User: What is the target, and where does the binder sit on it?

Advisor: It is a DNA repair endonuclease from Caudoviricetes, the tailed phages, possibly a single domain of it. The site combines helices, strands and loops, mixing aromatic and aliphatic side chains with several arginines. All structures and binding effects here are computational predictions, not experimental measurements.

User: The target sequence is: MRRLFVDLDGVMADFDTHFRNLFNCDPPSKIGGVNDDEMWKLIHDKGDFFETIPVFEGTLSFWKKITDYADFDPIILTAASKKHYHAMAIQKRKWVRQTLSTEHLILPVWGSSSKTLFMHAPGDVLIDDYKKNCDRWNAAGGYAIHHTDFDKSFKELIEIMETPFFG

The starting design, a 63-residue minibinder, is: SKKEMIEAIEEIHDKFLDEVEETEKGLKKVKEFADEILDYLDKGDYDGLDEFLEKPRRIFMKN

Here is the predicted structure of the unmutated complex.
Amino acid sequence: MRRLFVDLDGVMADFDTHFRNLFNCDPPSKIGGVNDDEMWKLIHDKGDFFETIPVFEGTLSFWKKITDYADFDPIILTAASKKHYHAMAIQKRKWVRQTLSTEHLILPVWGSSSKTLFMHAPGDVLIDDYKKNCDRWNAAGGYAIHHTDFDKSFKELIEIMETPFFG
Amino acid sequence: SKKEMIEAIEEIHDKFLDEVEETEKGLKKVKEFADEILDYLDKGDYDGLDEFLEKPRRIFMKN
Repeated sequence: MRRLFVDLDGVMADFDTHFRNLFNCDPPSKIGGVNDDEMWKLIHDKGDFFETIPVFEGTLSFWKKITDYADFDPIILTAASKKHYHAMAIQKRKWVRQTLSTEHLILPVWGSSSKTLFMHAPGDVLIDDYKKNCDRWNAAGGYAIHHTDFDKSFKELIEIMETPFFG
Repeated sequence: SKKEMIEAIEEIHDKFLDEVEETEKGLKKVKEFADEILDYLDKGDYDGLDEFLEKPRRIFMKN
């Protein structure tokens, strides 16, 4: 069986809403948003940004569905910059422990390009809202689900896992 | 226990990623650690995992 990895920001944690609510401007992913340097300054000045992100409406239901479905415990695989790794890792672990689970593994990794370091078995599955992460994961021999909504992601997960693997 | 094993993996992982340089050599070390952890977890070999984790603990706790 193939292991499931799940992203935090943009899948389980509503990063964009949190950013807009706190700072009254759009993040870099939106047209007219701040640049990356300004985004990080705002985030680090706040100090508890990643610890306090709200869930999406369907987050808890989706988490229950995938944990009930998966043969192996899903692993949470999330980006944390090298420069601020310690602070980001602490906050993201607190968020998961208070929101999703005290019994699932959380692996922060240096930026989005390093997620494929944790693709271990051929056909491992990643759920991630960032297209480039999905493309990199697919290129490394995994199966990426490009997350746009919970129902679609769960349907795709079932389709992948119920299809015979011939790797 | 499962919770204690998870905490041990996460502690070593965080120290490893915090201390190892983001270079070609460092990325290889991160990949090697990740592959060992995941191989034990995929096999359900928790005794082997516990033994494996003892060595990284010594490396990062020498100071």

What happens with binder Glu21 to Tyr?

Advisor: This substitution is expected to hurt considerably. Glu21 lies in the loop between the binder's first two helices and only grazes target Trp110, yet the variant has no reliable modelled pose. So faint a contact does not explain the loss.

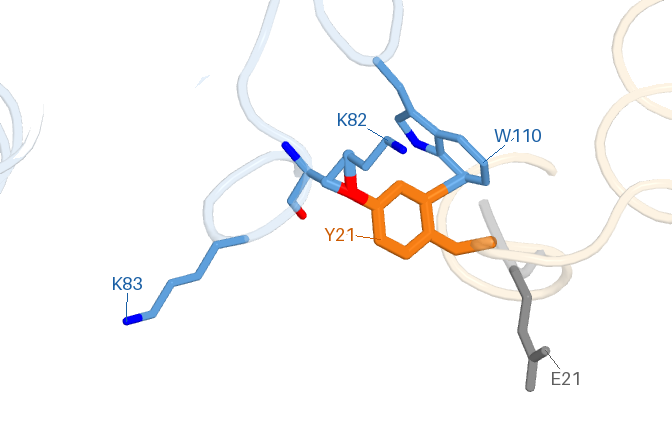
Glu21 to Tyr near target Lys82, Lys83 and Trp110, with the old side chain gray, the new one orange and target residues blue. In every panel, a dashed line is a polar contact in that particular model; the text follows the consensus of the predictions, so the two can differ.

User: What about Glu10 to Leu, in helix 1?

Advisor: It is expected to hurt badly, leaving no dependable pose. Glu10 forms salt bridges with target Arg93 and Arg97, hydrogen-bonds to the Ile106 backbone and rests against Leu105. Leucine can supply neither the charge nor the hydrogen bond, which probably accounts for the loss.

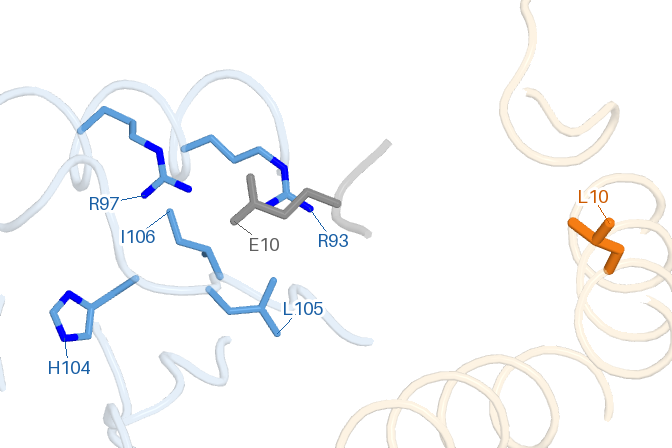
Glu10 to Leu, overlaid on the earlier pose, with target Arg93, Arg97 and Ile106.

User: And Leu38 to Asp, in helix 2?

Advisor: That is expected to hurt greatly. Leu38 nestles against target Phe5, Phe118 and His120, whereas the aspartate variant cannot be placed with confidence. Burying a charge among those rings is likely costly.

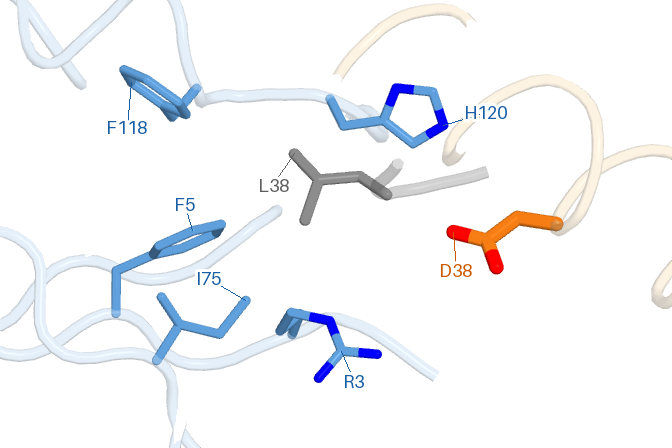
Leu38 to Asp, overlaid on the earlier pose, with target Phe5, Phe118 and His120.

User: How does Asp18 to His fare?

Advisor: It is expected to hurt severely, and the pose becomes uncertain. Asp18, late in helix 1, makes a backbone hydrogen bond with target Lys82. Negative charge may suit that lysine's surroundings, though a backbone contact alone cannot establish this.

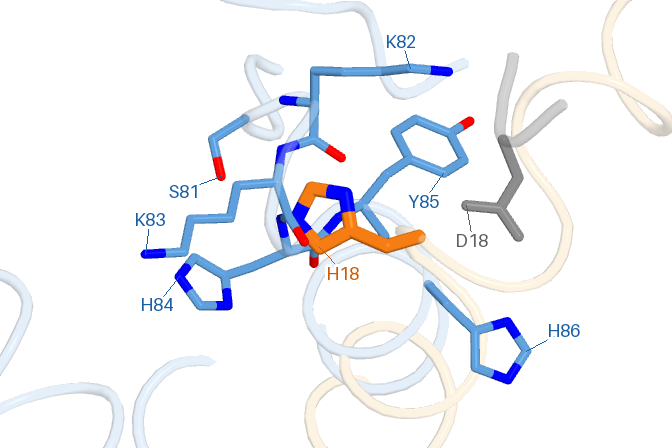
Asp18 to His, overlaid on the earlier pose, with target Lys82, Tyr85 and His86.

User: What does Leu38 to Pro do?

Advisor: Proline is expected to hurt a great deal, with no credible pose emerging. It probably distorts helix 2 while giving up leucine's reach toward target Phe5 and Phe118.

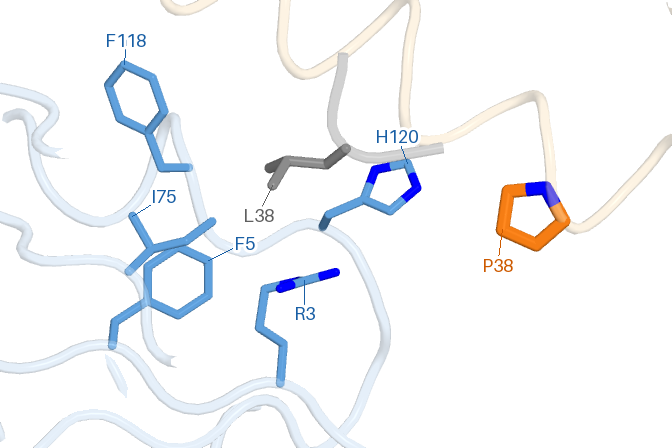
Leu38 to Pro, overlaid on the earlier pose, with target Phe5, Phe118 and His120.

User: And Glu19 to His?

Advisor: This is expected to hurt substantially. Glu19, at the end of helix 1, merely brushes target Lys82, but the variant finds no trustworthy pose. The contacts offer little explanation.

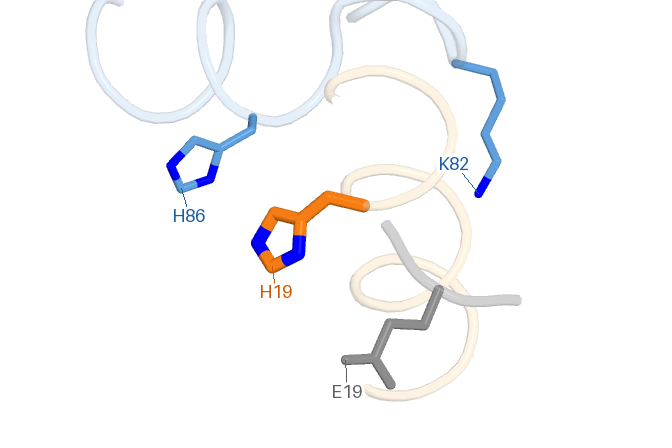
Glu19 to His, overlaid on the earlier pose, with target Lys82 and His86.

User: What about Glu10 to Thr?

Advisor: Threonine is expected to hurt heavily. It touches target Arg93 and Ile106, but glutamate's salt bridges and hydrogen bond vanish, as does the backbone bond between binder Asp18 and target Lys82. A short, neutral polar group apparently cannot replace the carboxylate.

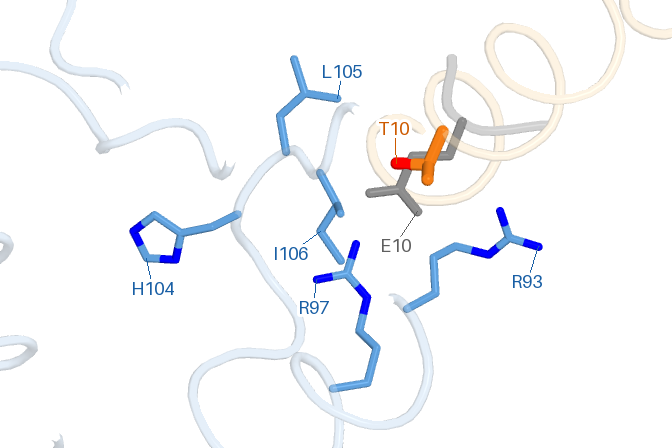
Glu10 to Thr with target Arg93, Arg97 and Ile106.

User: How about Leu38 to Asn?

Advisor: It is expected to hurt sharply, yielding no convincing pose. Asparagine is uncharged and near leucine in size, so polarity itself seems unwelcome beside target Phe5 and Phe118.

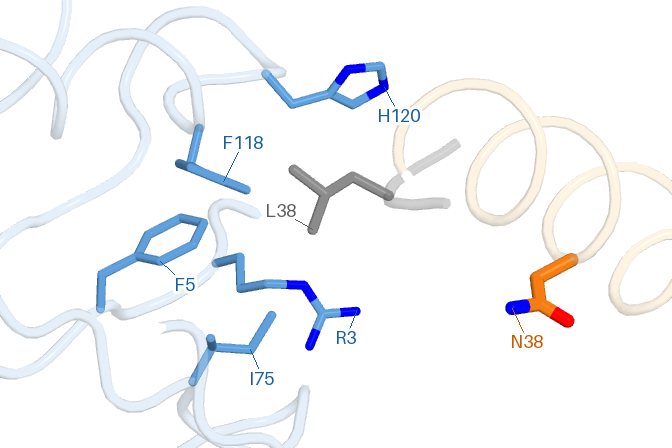
Leu38 to Asn, overlaid on the earlier pose, with target Phe5, Phe118 and His120.

User: And Leu38 to Phe?

Advisor: This substitution is expected to help, and the variant becomes the current lead. Phenylalanine keeps leucine's contacts with target Phe5, Phe118 and His120 and also reaches Arg3 and Ile75, probably filling the hydrophobic patch more completely. Elsewhere, binder Asp18 gains contact with target Tyr85, while binder Lys31 loses its hydrogen bond to the target's Leu117 backbone.

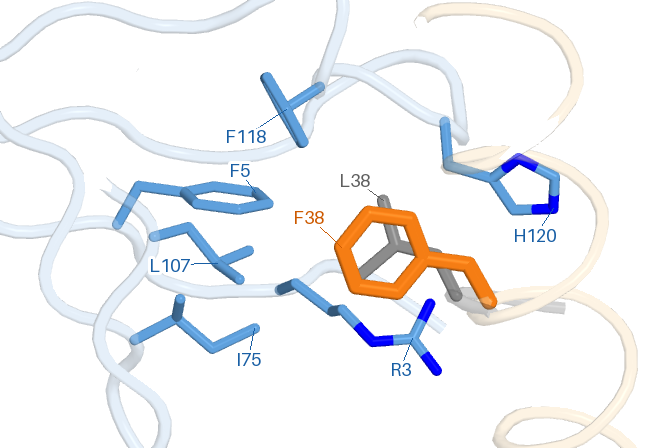
Leu38 to Phe with target Arg3, Phe5, Ile75, Phe118 and His120.

User: Starting from that design, what does Ala34 to Glu do?

Advisor: It is expected to hurt markedly. Both side chains lie against target Phe118 from helix 2, but with glutamate, binder Val30 loses target Trp110 and Leu117, and binder Asp18 loses Tyr85. Binder Leu27 does pick up Leu117. The longer, charged side chain may unsettle a snug nonpolar fit.

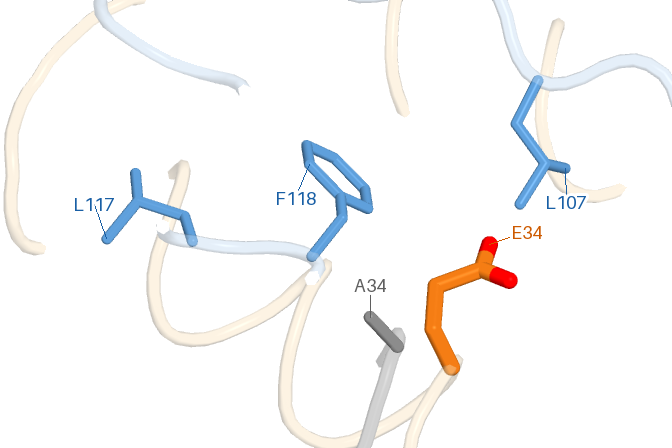
Ala34 to Glu with target Leu107, Leu117 and Phe118.

User: What about Glu22 to Pro, in the loop?

Advisor: Proline is expected to help, making this variant the current lead, with Phe38 retained. Like glutamate in the previous lead, it leans on target Lys82 and Trp110, and binder Leu17 now reaches target Phe118. Its ring may stiffen the loop and offer the tryptophan a better nonpolar surface.

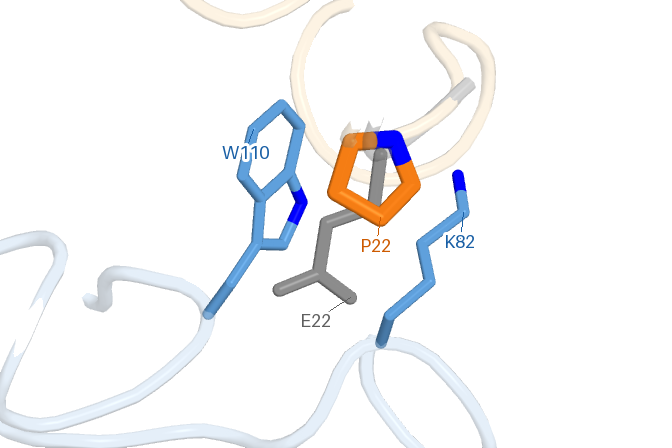
Glu22 to Pro with target Lys82 and Trp110.

User: And Glu19 to Leu?

Advisor: That is expected to hurt considerably, and no reliable pose remains. Glu19 still only skims target Lys82. Since histidine and leucine both remove its charge, longer-range attraction could matter, but the contacts do not show this.

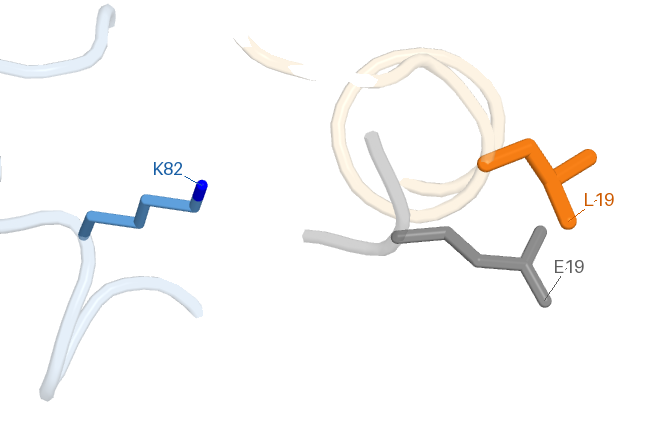
Glu19 to Leu near target Lys82.

User: How does Asp35 to Asn fare?

Advisor: It is expected to make little difference, so the current lead stays. From helix 2, either side chain touches and hydrogen-bonds to target His120, suggesting that the charge is dispensable. Binder Lys31 regains its bond to the target's Leu117 backbone without evident benefit.

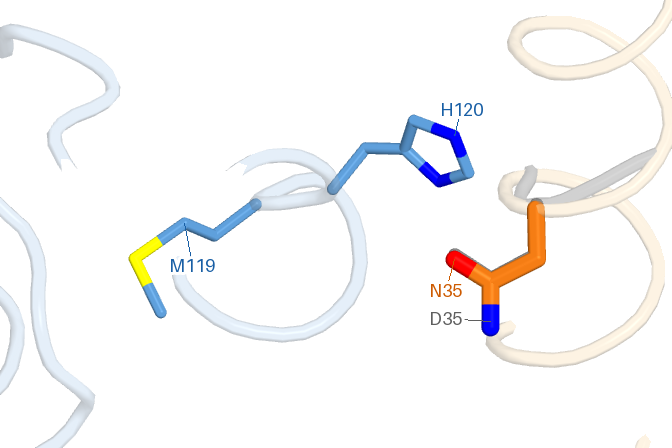
Asp35 to Asn with target Met119 and His120.

User: What about Glu21 to Gln?

Advisor: The expected effect is neutral, and Glu21 is kept. Both residues make only glancing contact with target Lys82 and Trp110. The earlier tyrosine result may therefore reflect bulk or loop shape more than lost charge.

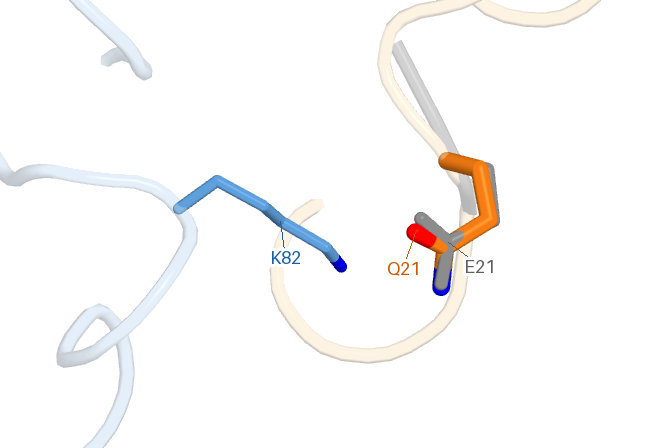
Glu21 to Gln near target Lys82.

User: And binder Lys3 to Arg?

Advisor: No real change is expected, and it is not carried forward. Early in helix 1, lysine grazes target Thr102, and arginine grazes Glu103 as well. Binder Leu17 loses target Phe118, but the substitution itself preserves the charge at a seemingly peripheral position.

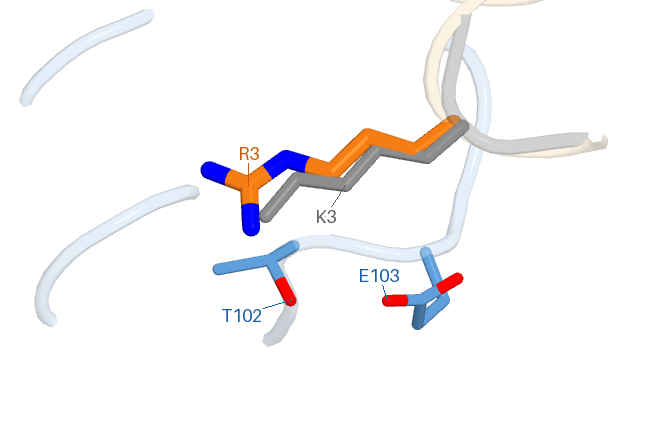
Lys3 to Arg near target Thr102 and Glu103.

User: What does Glu10 to Pro do?

Advisor: It is expected to hurt badly. The pose shifts, and proline meets target Glu103 and His104, giving up the salt bridges to Arg93 and Arg97. Binder Lys2 loses its salt bridge to target Asp73, and binder Glu7 comes close to the like-charged Glu103. Helix distortion probably compounds the loss of the carboxylate.

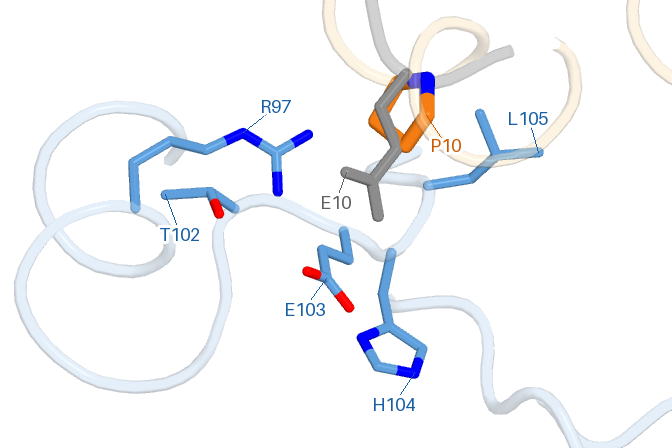
Glu10 to Pro, with the old binder overlaid on the new pose, near target Arg97, Glu103 and His104.

User: And Phe38 to Tyr?

Advisor: Tyrosine is expected to hurt greatly. It keeps target Arg3, Phe5, Ile75 and His120, but trades packing against Phe118 for a hydrogen bond to that residue's backbone. Binder Asp35 and Asp39 both lose their hydrogen bonds to target His120. Accommodating the hydroxyl may nudge helix 2 out of place.

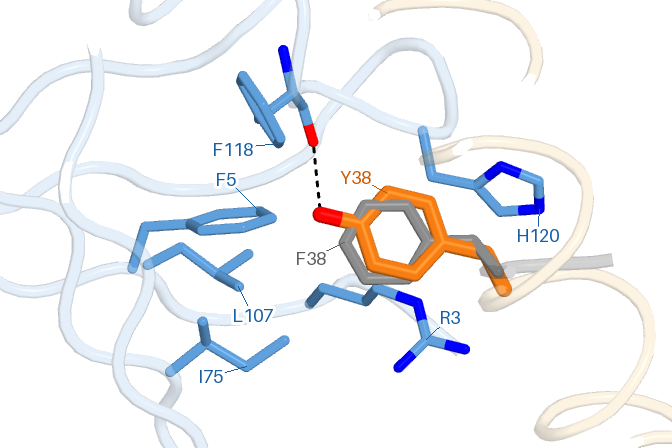
Phe38 to Tyr with target Phe5, Ile75, Phe118 and His120.

User: Which design comes out best overall?

Advisor: The one combining Leu38 to Phe with Glu22 to Pro. It is predicted to bind far better than the start, with a confidently modelled interface.

Its sequence is: SKKEMIEAIEEIHDKFLDEVEPTEKGLKKVKEFADEIFDYLDKGDYDGLDEFLEKPRRIFMKN

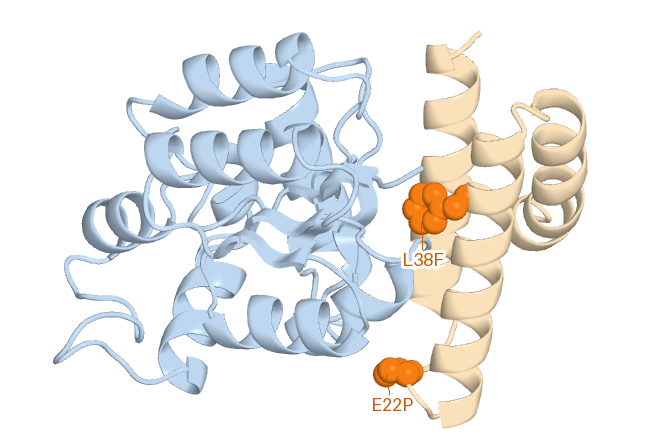
The final complex, with the target pale blue, the binder pale orange and the side chains that differ from the start as orange spheres.

User: What does this target want from a binder?

Advisor: The predictions favor glutamate at binder position 10, facing target Arg93 and Arg97, and phenylalanine at 38, against target Phe5, Ile75 and Phe118. They also favor a small alanine at 34 beside target Phe118, and proline at loop position 22 against target Trp110. The acidic binder residues at 18 and 19 are worth keeping, although the reason is less clear. Position 35 accepts aspartate or asparagine as a partner for target His120.

Binder Leu17, Val20, Leu27 and Val30 surround target Trp110 with nonpolar side chains, while binder His13 and Asp14 hydrogen-bond to target Tyr85, though no variant tests these positions. The predictions argue against removing the carboxylate at 10, polar groups at 38, glutamate at 34, tyrosine at 21, and proline within the helices at 10 or 38.